Editing a minibinder against a Fur family regulator

A small alanine sits at the start of a helix in our target, a Fur family transcriptional regulator from Bacteroidales. Just before it runs an arginine-proline-threonine loop, and around it lies a patch of hydrophobic side chains with charged residues at the rim.

The target sequence: MDMDAYLDILKQREIRPTAIRLLILKAMMRFERAFSLLDLENELDTVDKSTASRTINLFLDHHLIHCIDDGSGSLKYSVCGNDCNCSVSELHAHFYCLK

The starting binder, 80 residues long: NSSSEDAAEYEKLKEMLFALKALADELKKNFGKDFDKYFKKIEKQIDKIEKFVKKTKDAKELRKQIDKLMDLFDKALDKR

The two are predicted to dock like this:
Amino acid sequence: MDMDAYLDILKQREIRPTAIRLLILKAMMRFERAFSLLDLENELDTVDKSTASRTINLFLDHHLIHCIDDGSGSLKYSVCGNDCNCSVSELHAHFYCLK
Amino acid sequence: NSSSEDAAEYEKLKEMLFALKALADELKKNFGKDFDKYFKKIEKQIDKIEKFVKKTKDAKELRKQIDKLMDLFDKALDKR
């Protein structure tokens, strides 16, 4: 996936593109599966924890990613598909990731 | 120490420079002629930082120069 595709993804979710947001999204897309904040920090070593956390919250608020509780004791995230009405499976996971 | 923490910060900032340079290369393919002035400023700032990194290991100044680079990216993206 090239950087134009990442720009389109951000714009479709009404997120203003910035260099940091593009780098973080690119790192998230390398997982294609559930990842933790620590996984993201290890993949993109250059971004501090507070910036990563704030960007995760922004992406959650705009439905670019969703939160999963897989029972591991850590909050996990995954990049959403192209719909805003998560599958039944995703809805169940979403309920476990309340605050 | 302070010197050890500065060395670790410096190396992280060099990795950030590498990531931003890769970002510039990927964006260059899609920049139209109307945005050439912003891209030229990005390339010039990258060159400046690379020369700086060869000469000294000043983490505070490197952070300042990297912040300038990120501002240039953000301005270019805002115009696209």

The binder meets this site mainly with its first and third helices. All structures and outcomes here are computed, not measured. A script chooses the edits, and each variant is built on the running best and compared with it.

Binder D74, in the third helix, rests against target T18 and hydrogen bonds to the backbone of that alanine, target A19. Does the D74L variant gain or lose affinity?

Result: It loses a great deal of predicted affinity and is dropped. Leucine touches target R16 instead, and first-helix contacts with target L22 and D4 disappear. A leucine side chain cannot hydrogen bond, so the missing link to the backbone is the likely cost.

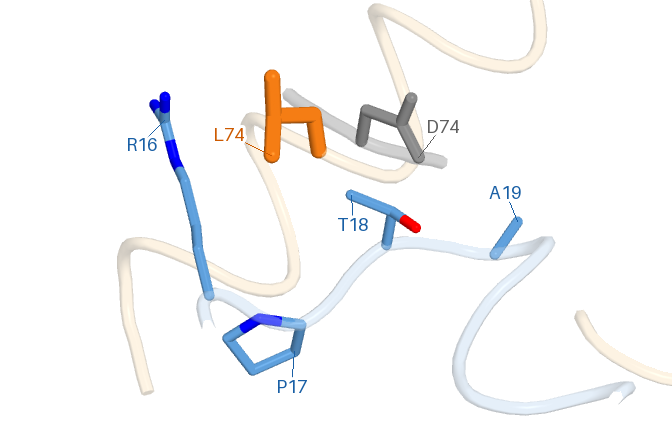
D74L near target R16, T18 and A19, with the old side chain in gray, the new one in orange and target residues in blue. Dashes in these pictures mark polar contacts in a single prediction; the text goes by what most predictions agree on, which may be fewer bonds.

Binder L77, one turn along, touches target L7, P17, T18 and L22. If we swap in L77I, does the binder hold on any differently?

Result: Yes, it is predicted to hold on better, and L77I joins the running best. Isoleucine keeps only target P17 and T18, so the contacts do not explain the gain. Its shape, branched close to the backbone, may suit this loop.

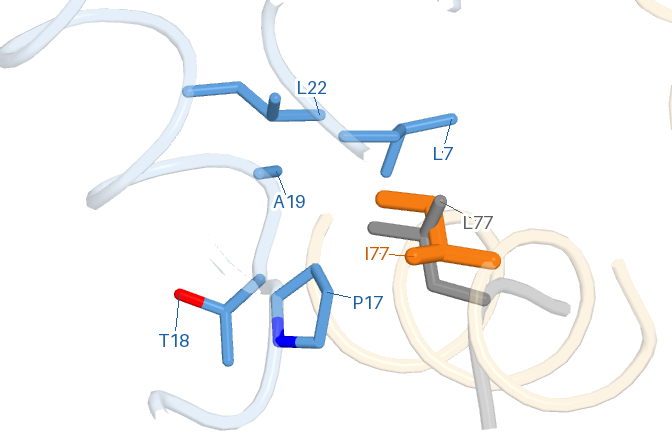
L77I among target L7, P17, T18 and L22.

Binder E15, in the first helix, only grazes target T46. Does E15R impair binding?

Result: No, it improves predicted binding and is carried forward. Arginine lies against target D45, forming a salt bridge with it and a hydrogen bond to its backbone. Binder K12 also gains a hydrogen bond to the backbone of target V47. Turning a negative charge positive beside an aspartate probably drives the gain.

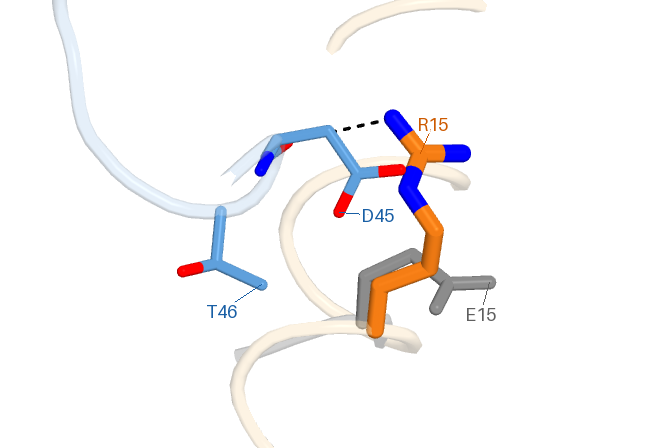
E15R beside target D45 and T46.

Next door, binder M16 sits against target I20 and T46. Does M16S raise or lower affinity?

Result: Predicted affinity falls, so methionine stays. Serine contacts target D45 and T46 but not I20. Binder K12 loses target T46, while binder I77 picks up target A19. A small polar group is probably a poor substitute for hydrophobic bulk here.

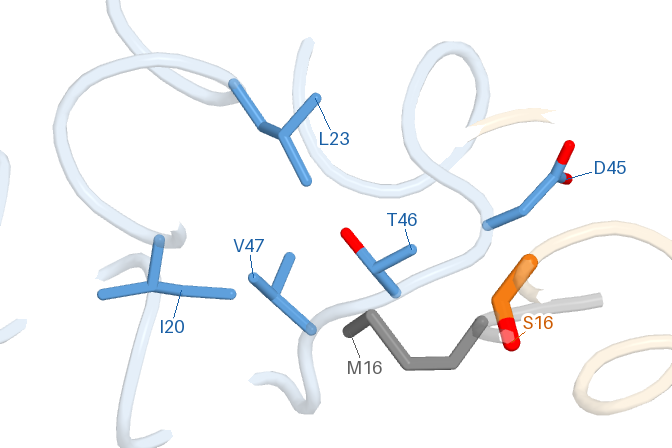
M16S with target I20, D45 and T46.

Binder D71, in the third helix, has no steady contact with the target. Does swapping in D71A change the binder's hold?

Result: Not really; the modelled hold is about the same, and the edit is not kept. Alanine makes no steady contact either, which suggests this position matters little to the interface.

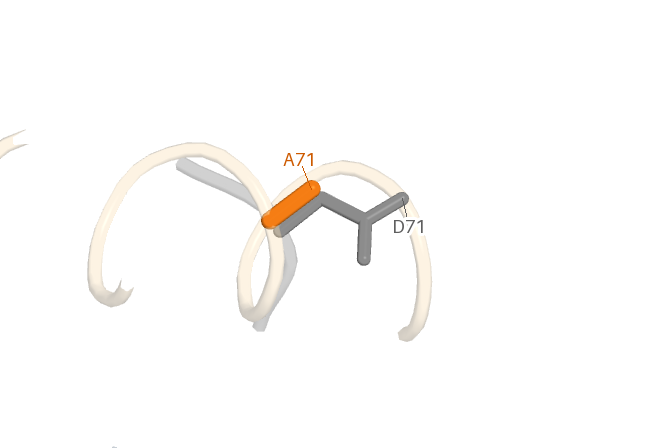
D71A, with no target residue close enough to draw.

Binder M16 touches target I20 and T46, and binder L23 touches target M3, A19 and L23. Binder E26 meets target M3 and forms a salt bridge with target K26, while binder I77 rests on target P17 and T18. Does M16H/L23I/E26M/I77M impair binding?

Result: Yes, predicted binding is severely impaired, and the running best stands. The binder shifts position. Its H16 hydrogen bonds to target E43 and T46, its I23 adds target L22, its M26 spreads over target M3, D4, L7 and L22, and its M77 trades target P17 for a backbone hydrogen bond to R16. The salt bridges from binder positions 15 and 26 vanish, which may outweigh these additions and a new bridge from binder K12 to target D45. No single edit can be blamed.

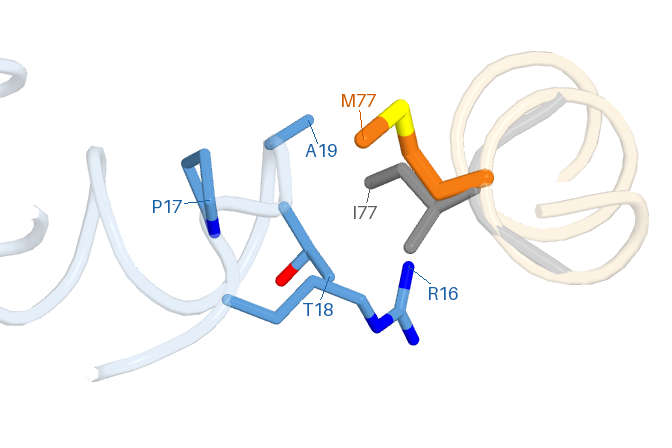
I77M near target R16, P17 and T18, with the old binder laid onto the new pose.

Binder N30 touches target D4, binder M70 target I20, and binder F73 target A19. Binder D74 still meets target T18 and the A19 backbone. Does the N30L/M70A/F73I/D74N variant gain or lose affinity?

Result: It gains predicted affinity and becomes the running best. Binder L30, I73 and N74 keep their predecessors' contacts, while A70 no longer reaches the target and K12 loses its hydrogen bond. Asparagine can accept a backbone hydrogen bond without the cost of burying a charge, which might help, but the contacts neither explain the gain nor single out an edit.

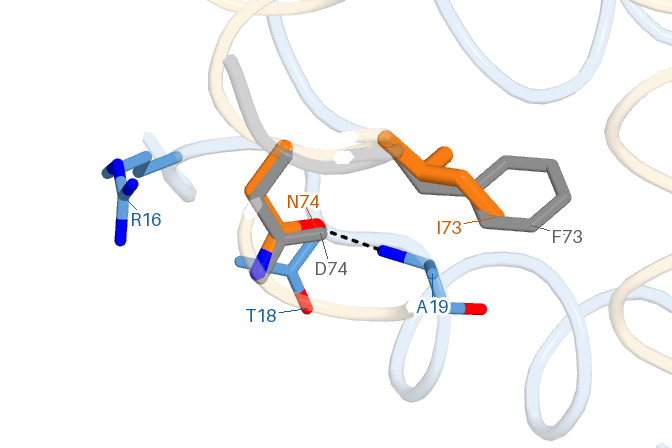
D74N and F73I beside target R16, T18 and A19.

Binder A19 touches target L23, and binder F31 touches target L7. Binder I77 sits on target P17 and T18, and R80, at the binder's tail, pairs with target D4. If we swap in A19M/F31Y/I77T/R80E, does the hold change?

Result: Yes, the predicted hold is far weaker, and the edits are discarded. The binder cannot be placed reliably, so there are no new contacts to read. Crowding at position 19, added polarity at 31 and 77, and an acid facing target D4 are all possible causes.

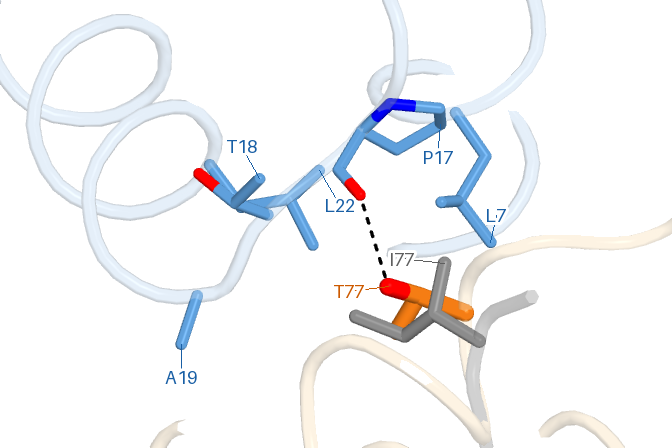
I77T with target L7, P17, T18 and L22.

Binder R15 pairs with target D45, and binder L23 covers target M3, A19, L22 and L23. Binder L30 touches target D4, while binder N74 holds target T18 and the A19 backbone. Does R15Q/L23F/L30I/N74D impair binding?

Result: Yes, computed binding is much worse, and nothing is kept. Binder F23 and D74 retain the old partners and I30 moves to target M3, but binder Q15 only brushes target D45 and T46. Binder A19 also loses target L23. The lost salt bridge plausibly contributes, as might the returning charge at 74.

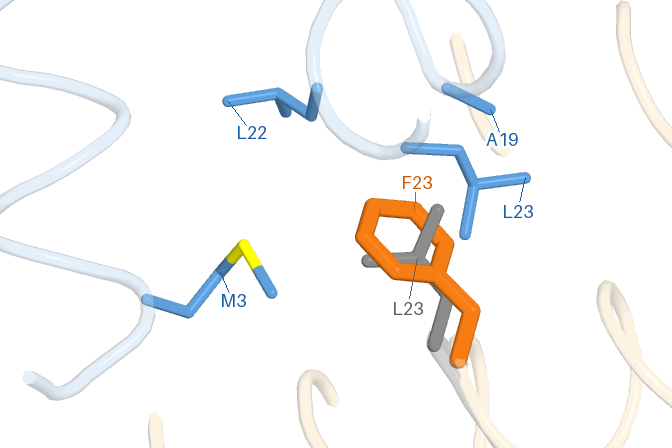
Binder L23F against target M3, A19, L22 and L23.

Binder M16 now touches target I20, T46 and V47. Does the M16L variant gain or lose affinity?

Result: Neither; predicted affinity is roughly conserved, and methionine stays. Leucine keeps only target T46, while binder L20 gains target L23. Both leucine and serine give up target I20, yet only serine does harm, so hydrophobic bulk seems to matter more than that particular contact.

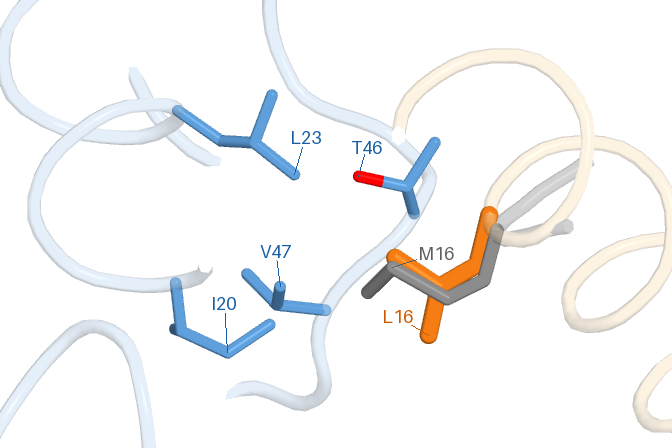
M16L near target I20, L23, T46 and V47.

Binder L20 skims target A19 and L23, and binder L23 covers both of those plus target M3 and L22. Binder I77 rests on target P17 and T18, and binder D78 forms a salt bridge with target R16. Does the binder hold on any differently with L20I/L23I/I77V/D78P?

Result: Yes, it is predicted to lose much of its hold, and the variant is set aside. No dependable arrangement of the complex emerges. Proline is a natural suspect, since it disrupts helices and cannot form the salt bridge, but its effect is not isolated.

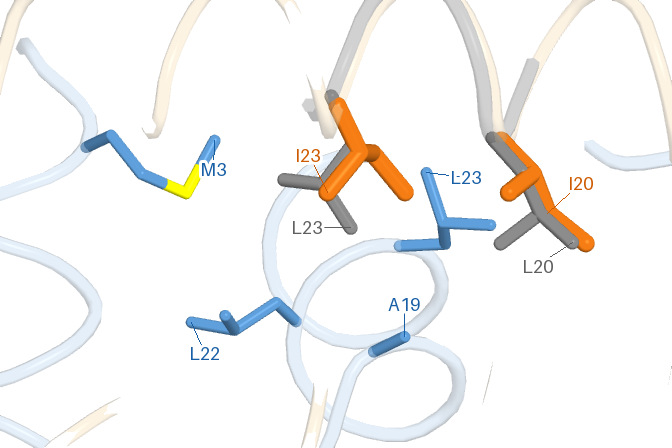
Binder L23I and L20I near target M3, A19, L22 and L23, with the variant laid onto the earlier design's pose.

Binder R15 pairs with target D45, binder L23 covers the hydrophobic patch, binder L27 touches target M3, and binder N74 bonds to the backbone of target A19. Does R15K/L23N/L27F/N74Q weaken binding?

Result: Yes, predicted binding drops sharply, and the running best is unchanged. Binder K15 touches target T46 with no salt bridge, and binder N23 keeps only target L23. Binder F27 adds target L22, while the longer Q74 moves its hydrogen bond to the backbone of target P17. A polar group on the hydrophobic patch and the displaced bond are plausible costs, though they cannot be separated.

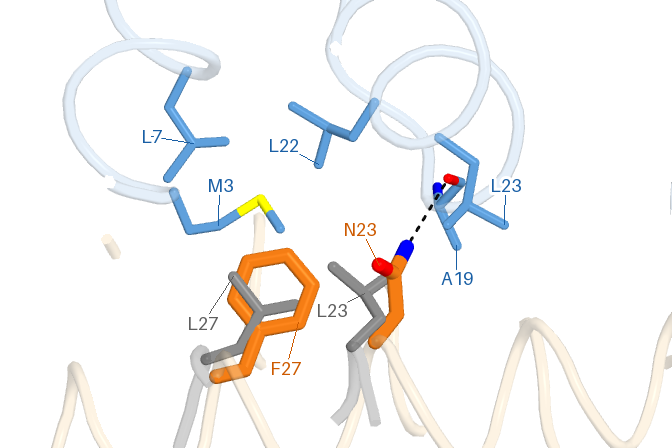
Binder L23N and L27F among target M3, A19, L22 and L23.

Binder L20 lightly touches target A19 and L23, binder E26 pairs with target K26, binder L30 meets target D4, and binder I77 sits on target P17 and T18. Does L20I/E26A/L30N/I77L raise or lower affinity?

Result: It lowers predicted affinity and is dropped. Binder I20 remains marginal, N30 keeps target D4, and A26 touches target M3 but forms no salt bridge. Binder L77 regains target L7 and L22. The lost bridge may matter, and the outcome fits the earlier preference for isoleucine at 77 despite leucine's wider reach.

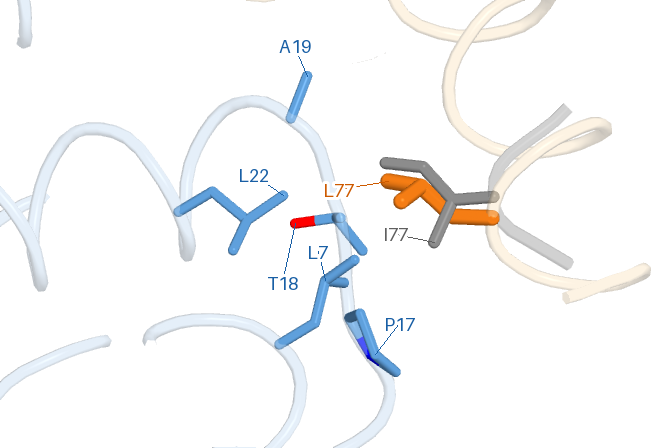
I77L with target L7, P17, T18 and L22.

Binder M16 touches target I20, T46 and V47, and binder R80 pairs with target D4. Binder D71 and K79 have no regular partners on the target. If we swap in M16L/D71A/K79A/R80N, does the hold change?

Result: Not really; the predicted hold is much as before, and the edits are not adopted. Binder L16 again keeps only target T46, neither alanine engages, and N80 just grazes target K11. The tail's salt bridge appears dispensable, at least in this combination.

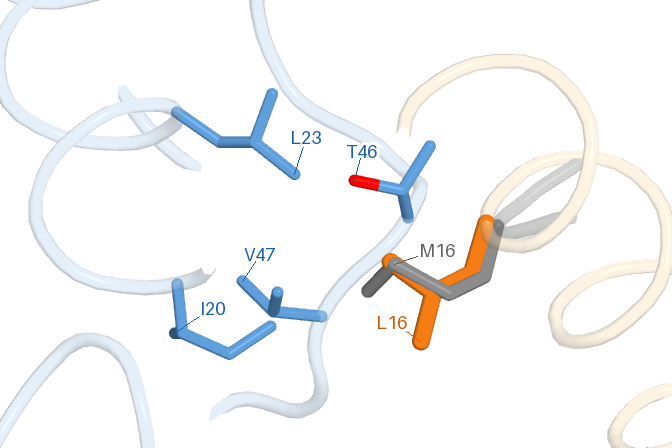
M16L beside target I20, T46 and V47.

Binder A19, in the first helix, rests against target L23. Does A19Q impair binding?

Result: No; modelled binding is left about intact, and alanine stays. Glutamine keeps target L23 and reaches target T46 with a hydrogen bond. Meanwhile binder R15 loses its close packing with target D45, and binder L23 loses target L23, so gains and losses may cancel.

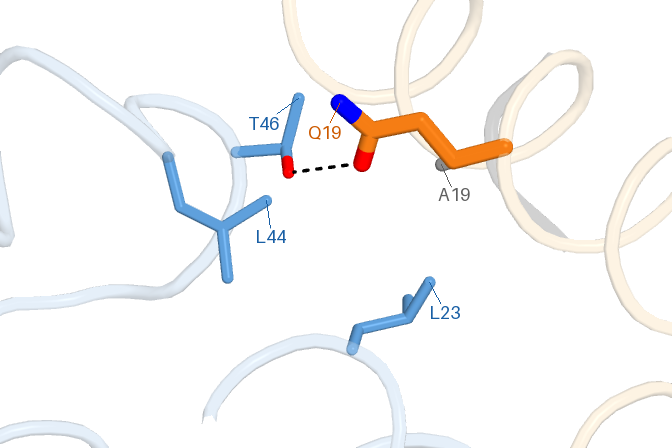
Binder A19Q near target L23, L44 and T46.

Binder L30 leans on target D4. Does the L30V variant gain or lose affinity?

Result: Neither; predicted affinity is about the same, and leucine stays. Valine touches target D2 as well as D4, suggesting that this edge of the site tolerates a smaller side chain.

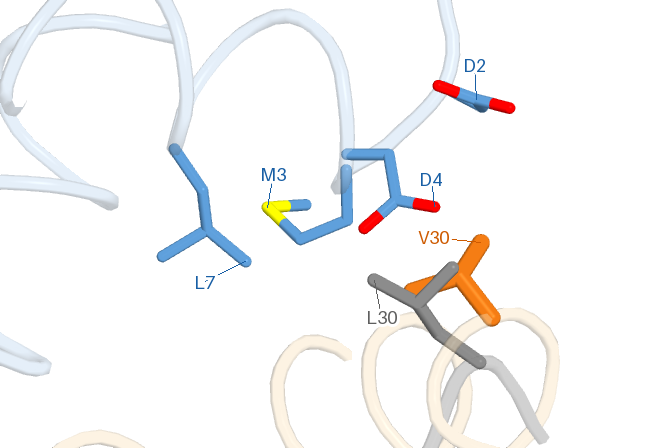
L30V beside target D2, M3 and D4.

Binder R15 lies against target D45 and forms a salt bridge with it. If we swap in R15K alone, does the binder hold on any differently?

Result: Not really; the computed hold is similar, and arginine stays. Lysine gives up the packing but keeps the bridge, so positive charge seems to be what counts. This also suggests that the other edits were needed for the large loss in R15K/L23N/L27F/N74Q.

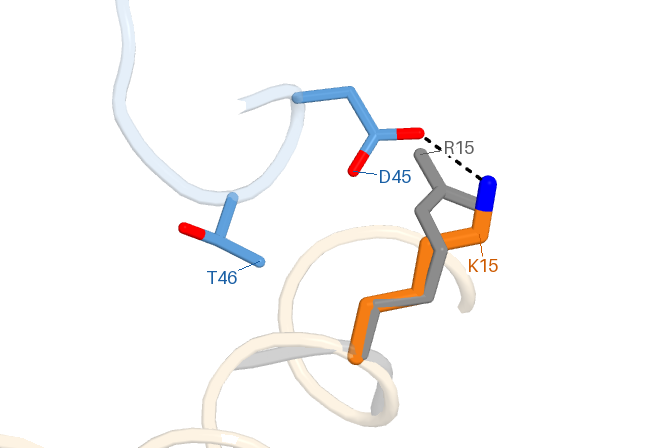
R15K beside target D45 and T46.

The best design overall carries E15R/N30L/M70A/F73I/D74N/L77I. It is predicted to bind far better than the start, and its interface is modelled with confidence.

Its sequence: NSSSEDAAEYEKLKRMLFALKALADELKKLFGKDFDKYFKKIEKQIDKIEKFVKKTKDAKELRKQIDKLADLINKAIDKR

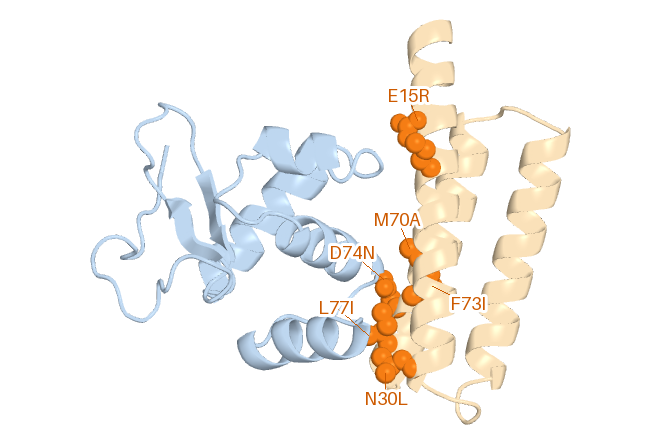
The whole final complex, with the target in pale blue, the binder in pale orange and side chains that differ from the start as orange spheres.

So what does this target want? On the binder's third helix, the predictions favor a short hydrogen bond acceptor at 74, facing the backbone of target A19. Aspartate and asparagine both make that bond, and asparagine's apparent edge comes only from combined edits. Isoleucine is favored over leucine at 77, against target P17 and T18. Alongside them, binder I73 covers target A19 and binder D78 pairs with target R16.

On the first helix, the predictions favor arginine or lysine at 15, opposite target D45, and a sizeable hydrophobic residue such as methionine or leucine at 16. Leucine at 23 on the hydrophobic patch and glutamate at 26 opposite target K26 look worth keeping, though neither is tested alone. Binder positions 19, 30, 71, 79 and 80 each accept at least one substitution.

The predictions argue against leucine at 74, serine at 16 and an acid at 15. Less directly, they caution against a polar residue at 23, proline in the third helix, and giving up the salt bridges to target D45, K26 and R16.